# Mutating a minibinder against a bacterial DNA-binding protein

The target is a bacterial DNA-binding protein, or possibly one domain of it.

Target sequence: MSNSFLRVDEVAAELGVSKSYAYKVVQRLNKQLKDMGYLTIAGRVNKKYFEKMVCYGEPVNLERKGSNGGI

Starting binder: QSETDRKLRNVARSFRRIDRILKENKNLSLAELDILSVQVEIQYLFLRKYGKGNPDFFRKYKALAFRLLRIIKKKMKAVKAQ

Predicted structure:
């Protein structure tokens, strides 16, 4: 089942870090998303954004300022 | 092994691309710099997770990761002081 959000424990497993550390990563990513105007859920992070930030094929390129679709 | 190789190649590619972005763009915003710093930190975590069997690779890319973080921090300070 595809989920549009990742929980902190899923982020911890992916990054190989403690739950405590993963929580800080999730908070930081959600701050970035809030600053872009997206809704966030405490304790979870948008899966598509997280995958973009971990970029298994190439690094995330920054989009031009002013785009509402800018993930 | 194959997954390890892919992850480490992505680490190397990611760091080199971030280095290029920082060198070629003089007017990155605080938001853009924060995104780049998180990307460096995440790729460093993957370097730690997958790189322990490759000590020369690990040393090289750890040094690059920390240099990139220092550059980003310096640029963020410069933007804030403006």
């Amino acid at each position: 089942m595809s989920n549009s959000f990742l929980r902190v424990d899923e982020v911890a497993a992916e990054l190989g870090v403690s739950k405590s550390y993963a929580y800080k990563v999730v908070q930081r990513l959600n701050k970035q998303l809030k600053d872009m105007g997206y809704l966030t859920i405490a304790g979870r992070v948008n899966k598509k954004y997280f995958e973009k930030m971990v970029c298994y094929g190439e690094p995330v390129n920054l989009e031009r300022k002013g785009s509402n679709g800018g993930i | 092994q194959s997954e390890t190789d892919r992850k480490l190649r992505n680490v190397a590619r990611s760091f080199r691309r971030i280095d290029r972005i920082l060198k070629e763009n003089k007017n990155l915003s605080l938001a853009e710099l924060d995104i780049l710093s998180v990307q460096v930190e995440i790729q460093y975590l993957f370097l730690r997770k997958y790189g322990k069997g490759n000590p020369d690779f690990f040393r090289k890319y750890k040094a690059l990761a920390f240099r990139l973080l220092r550059i980003i921090k310096k640029k963020m300070k410069a933007v804030k002081a403006q």

Every structure and every change in binding described here comes from a prediction model, and none has been measured.

## R13W + Q43L

Carrying R13W + Q43L, the binder is predicted to hold the target about as tightly as the starting design, which remains the template, the best design so far. Binder position 13, on helix 1, has no stable partner before or after. On helix 2, Gln43 hydrogen-bonds to the backbone of target Val54, whereas leucine only grazes Met53 and Val54. New packing by binder Val38 and Ile42 may offset losing that bond and the salt bridge from binder Lys7 to target Glu14.

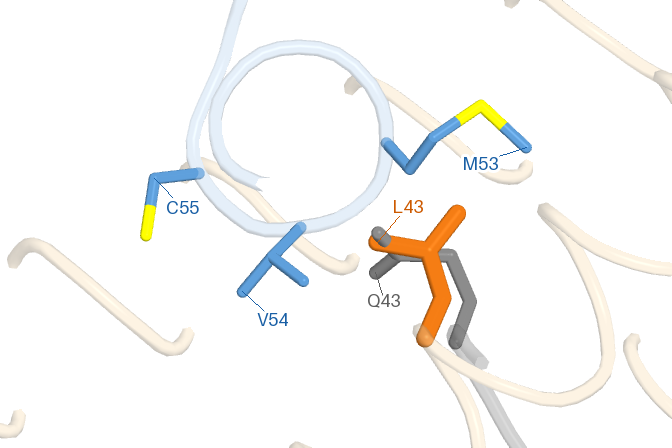
Q43L, with the old side chain in gray, the new one in orange, and target Met53, Val54 and Cys55 in blue. Each close-up shows one of several predicted models, with close polar atoms joined by dashes; the text counts only contacts that most of the models share.

## Q43D

For Q43D, the predicted outcome is a large loss of affinity, and the binder can no longer be placed reliably. Aspartate cannot donate glutamine's hydrogen bond to the backbone of target Val54, and its charge is probably costly to bury there.

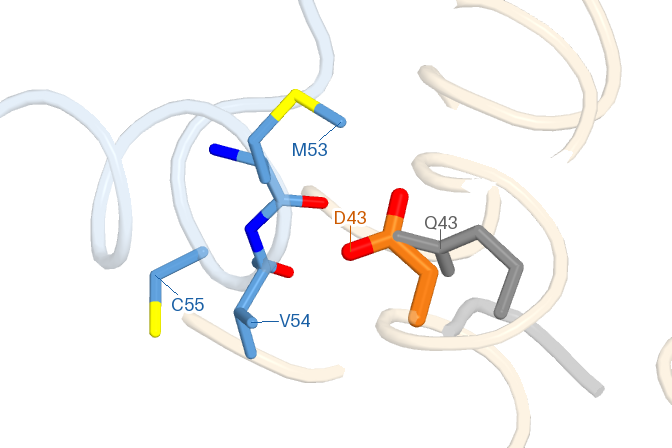
Q43D beside target Met53, Val54 and Cys55.

## R13T

The computed affinity of the R13T candidate, set against the template, comes out about even. Threonine brushes target Tyr56, and binder Arg17 now leans on that ring too. Arg13 has no persistent contact in the template, so there is presumably little to lose.

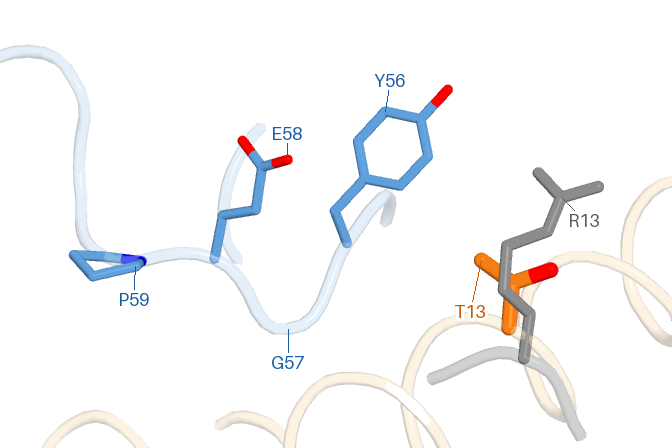
R13T with target Tyr56, Gly57, Glu58 and Pro59.

## K49E

Compared with the template, the binder carrying K49E shows a large predicted loss of affinity. Binder Lys49 donates hydrogen bonds to the backbone of target Ala13 and Glu14, near the end of a helix. Glutamate would likely repel those carbonyl oxygens, and the model finds no convincing way to dock this candidate.

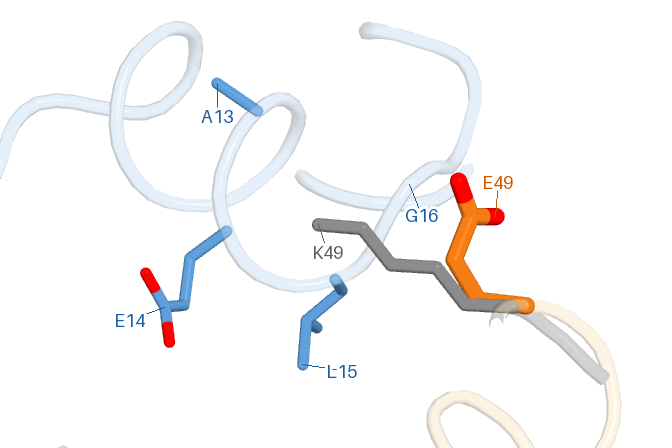
K49E laid onto the template's pose, beside target Ala13, Glu14, Leu15 and Gly16.

## Q43F

With Q43F, binding holds roughly steady, according to the model. The hydrogen bond to the backbone of target Val54 gives way to a ring lying against Val54 and Cys55. The packing seems to pay for the lost bond and no more, so the template keeps glutamine.

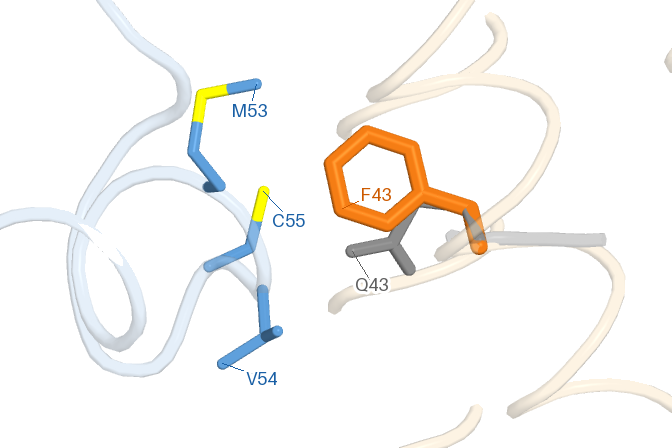
Q43F beside target Met53, Val54 and Cys55.

## S14Y + I35L

Carrying S14Y + I35L, the binder is predicted to interact far more weakly than the template, and its position becomes uncertain. In the template, binder Ser14 skims target Cys55, while Ile35 sits against target Gln32, Met36 and Met53. A bulky tyrosine could crowd the first site or leucine could misfit the second; this candidate cannot separate the two.

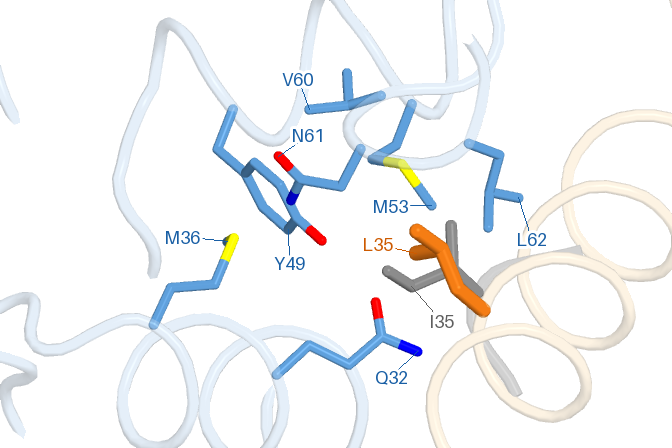
I35L among target residues including Gln32, Met36, Tyr49 and Met53.

## N10Y + R17W

For N10Y + R17W, the prediction is essentially unchanged affinity. Binder Asn10 hydrogen-bonds to the backbone of target Val54 and Cys55; tyrosine instead rests on Tyr56 and Gly57. Binder Trp17 reaches target Pro59 and Asn68, where arginine has no lasting contact. The exchange of hydrogen bonds for loop packing appears to balance, and neither mutation is kept.

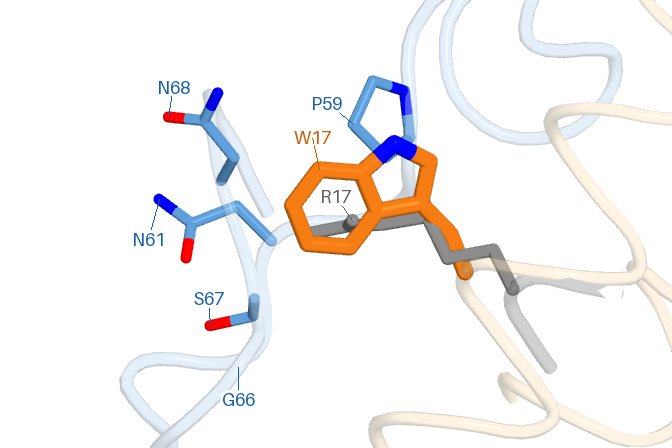
R17W near target residues including Pro59, Asn61 and Asn68.

## S37D

The predicted affinity of the S37D candidate comes out far ahead of the template. On helix 2, serine's hydrogen bond to target Arg28 becomes a salt bridge with added packing. Binder Asp34 and Glu41 already pair with that arginine, so Asp37 completes an acidic cluster on successive helical turns, which plausibly explains the gain. This candidate becomes the template.

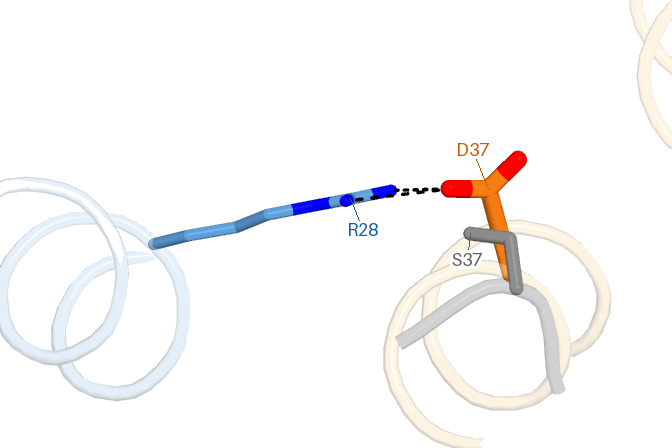
S37D beside target Arg28.

## R13H + Q43V

Relative to the new template, the binder carrying R13H + Q43V shows a loss of modelled affinity. Binder Arg13 now rests on target Gly57, which histidine only skims. Val43 cannot reproduce glutamine's hydrogen bond to the backbone of target Val54, and binder Asn10 loses its own bond there too. Leaving that backbone unpaired may be the cost, though neither mutation is tested alone.

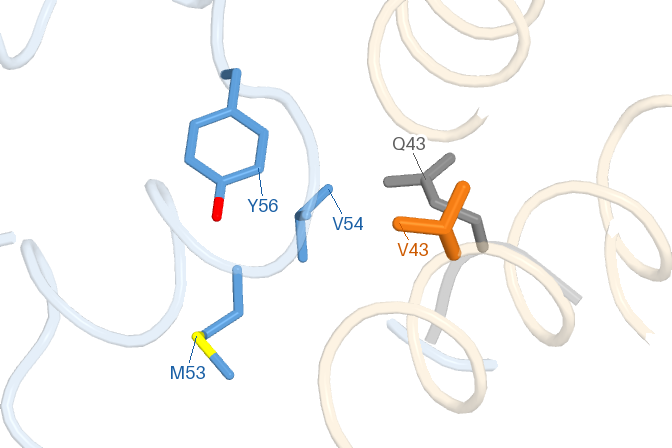
Q43V beside target Met53, Val54 and Tyr56.

## I35N + V38E

With I35N + V38E, binding drops steeply in the model, and no dependable complex emerges. In the template, binder Ile35 covers target Met36 and Met53, and Val38 fits against target Arg28, Leu29 and Met53. Putting an amide and a charge into this largely greasy patch is probably expensive, even with the arginine close by.

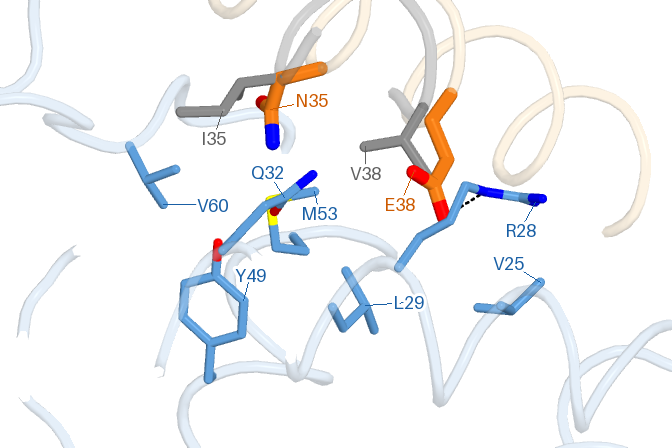
I35N + V38E among target residues including Arg28, Leu29, Gln32 and Met53.

## D19L + Q43H

Carrying D19L + Q43H, the binder is expected to hold the target far more weakly than the template does. Position 19, on helix 1, makes no regular contact either way. His43 touches target Val54 without glutamine's hydrogen bond, and binder Asn10 and Lys49 lose backbone bonds to target Val54 and Glu14, respectively. That points toward position 43, but an indirect effect of Leu19 remains possible.

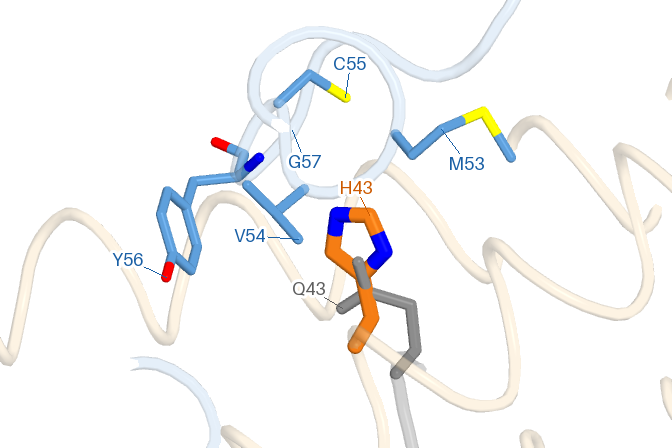
Q43H with the target stretch from Met53 to Gly57.

## L45I

For L45I, the predicted outcome is a large fall in affinity. Leu45, on helix 2, nestles among target Leu15, Val17 and Tyr21. Isoleucine branches closer to the backbone and no longer reaches Leu15, while other binder contacts with target Ala13 and Glu14 also slip. The site apparently reads shape as well as hydrophobicity.

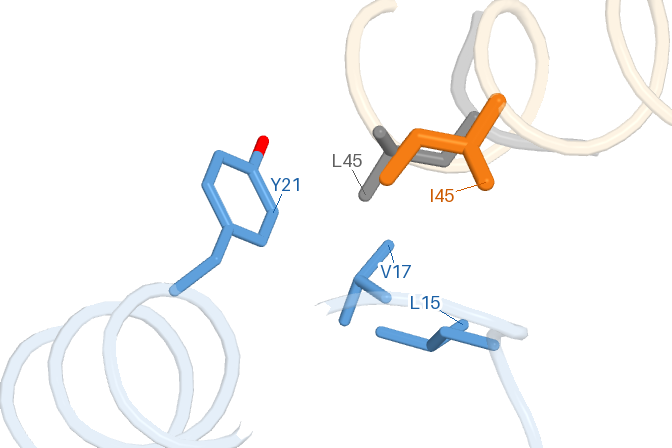
L45I against target Leu15, Val17 and Tyr21.

## L45N

The computed affinity of the L45N candidate comes out far behind the template. Asparagine keeps contact with target Val17 and adds a hydrogen bond to Tyr21, but it too lets go of Leu15. A polar bond seems a poor substitute for filling this hydrophobic site.

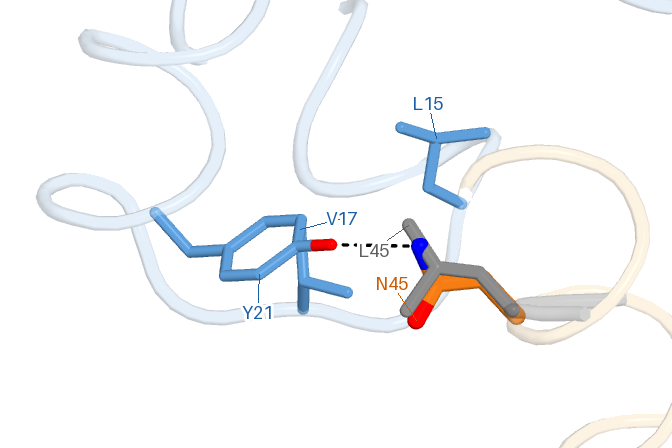
L45N against target Leu15, Val17 and Tyr21.

## F46G

Compared with the template, the binder carrying F46G shows a severe loss of predicted affinity. Binder Phe46 lies across target Glu14, Leu15 and Val54, whereas glycine manages only a glancing contact with Tyr56. Removing the side chain probably leaves a cavity and may loosen helix 2, and new packing elsewhere does not compensate.

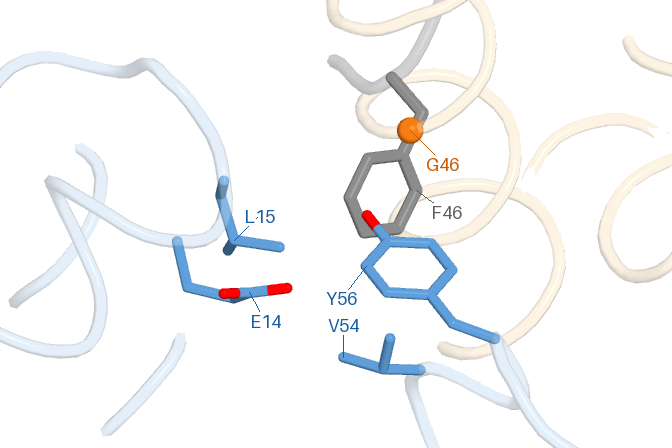
F46G with target Glu14, Leu15, Val54 and Tyr56.

## Q39G + F46L

With Q39G + F46L, binding rises, according to the model. Leu46 gives up target Glu14 but keeps the hydrophobic contacts with Leu15 and Val54. Gly39 loses most of glutamine's contact with target Met53 and Tyr56, while binder Ile35 gains target Gln32 and binder Ile42 gains target Met53. Smaller side chains may let helix 2 settle better, though neither mutation can be credited alone. Both enter the template.

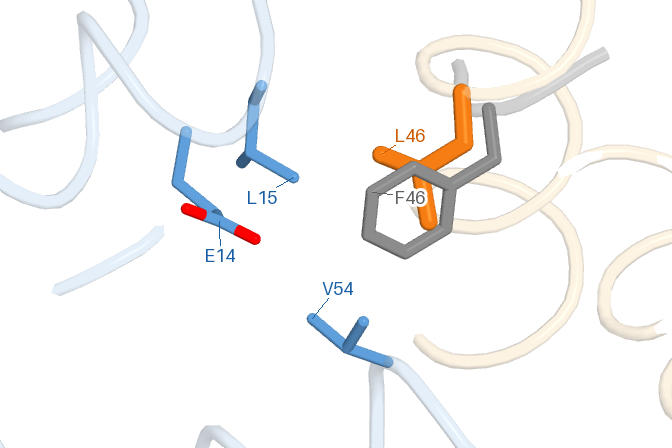
F46L beside target Glu14, Leu15 and Val54.

## I21W

Carrying I21W, the binder forms a predicted interaction that roughly matches the template's. Ile21, on helix 1, has no consistent partner, while tryptophan reaches target Pro59 and Leu62. The contacts do not explain why this extra packing brings no benefit, and isoleucine stays.

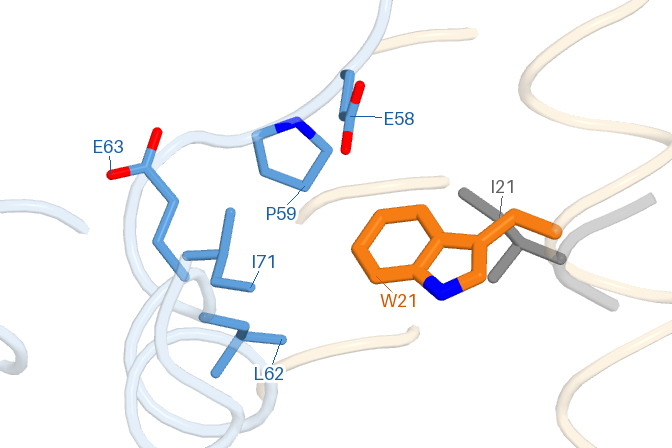
I21W near target residues including Pro59 and Leu62.

## D34Q + L45D

For D34Q + L45D, the prediction is a large loss of affinity, with no trustworthy bound arrangement. Binder Asp34 normally forms a salt bridge with target Arg28 and hydrogen-bonds to Gln32, and glutamine removes its charge. Asp45 would meanwhile push a charge against target Leu15, Val17 and Tyr21. Given the other mutations at position 45, that alone could suffice, so the cost of D34Q is unknown.

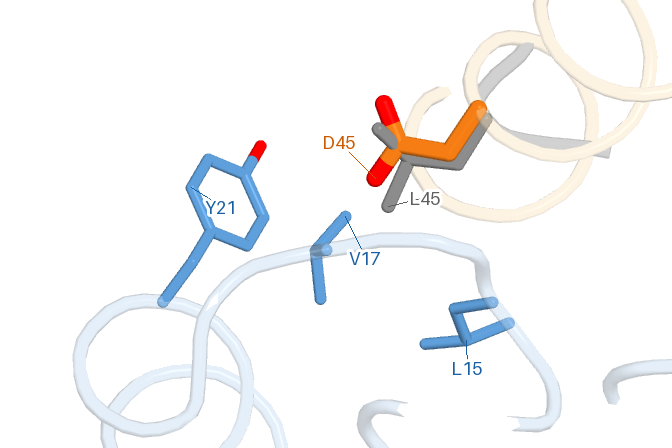
L45D laid onto the template's pose, beside target Leu15, Val17 and Tyr21.

## R13Y + G39A

The modelled affinity of the R13Y + G39A candidate comes out ahead of the template. Tyr13 lies against target Gly57, which arginine only brushes in this template. Ala39 meets target Tyr56, where glycine merely grazes Met53, and alanine also generally steadies a helix. Either mutation or both may outweigh the lost hydrogen bond from binder Asn10 to target Val54, and both are kept.

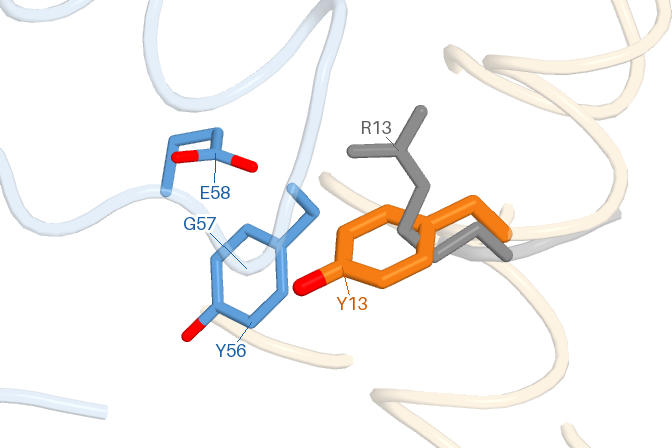
R13Y beside target Tyr56, Gly57 and Glu58.

## R13Y + S37D + Q39A + F46L

This last candidate is the best of the series, and it is predicted to bind far better than the starting design, with a confidently modelled interface.

Final binder: QSETDRKLRNVAYSFRRIDRILKENKNLSLAELDILDVAVEIQYLLLRKYGKGNPDFFRKYKALAFRLLRIIKKKMKAVKAQ

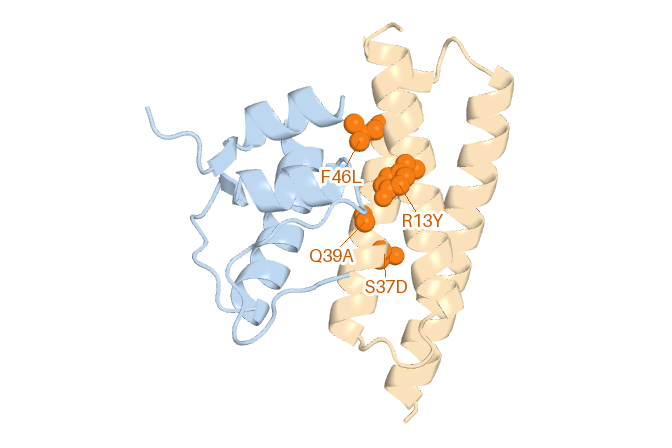
The whole final complex, with the target in pale blue, the binder in pale orange and the side chains that differ from the start as orange spheres.

## What this target wants from a binder

The predictions favor an interface carried mainly by helix 2. Around target Arg28 they favor acidic residues at binder positions 34, 37 and 41, with direct evidence for Asp37. Alongside them, binder Ile35, Val38 and Ile42 cover the hydrophobic surface formed by target Leu29, Met36, Met53 and Val54. Farther along, target Leu15 calls for leucine at binder position 45 and a substantial hydrophobic side chain, leucine or phenylalanine, at 46.

The modelled target backbone is well served by hydrogen-bond donors: binder Lys49 for target Ala13 and Glu14, and binder Gln43 for target Met53 and Val54, although phenylalanine at 43 does about as well in the starting design. A small residue at binder position 39 and tyrosine at 13 are favored too, but only on the evidence of paired mutations.

The predictions argue against negative charge at binder positions 43 and 49, polar replacements at 35 and 38 together, isoleucine or polar residues at 45, and glycine at 46. Reaching from helix 1 toward target Pro59 with a tryptophan adds contact without any clear gain in predicted affinity.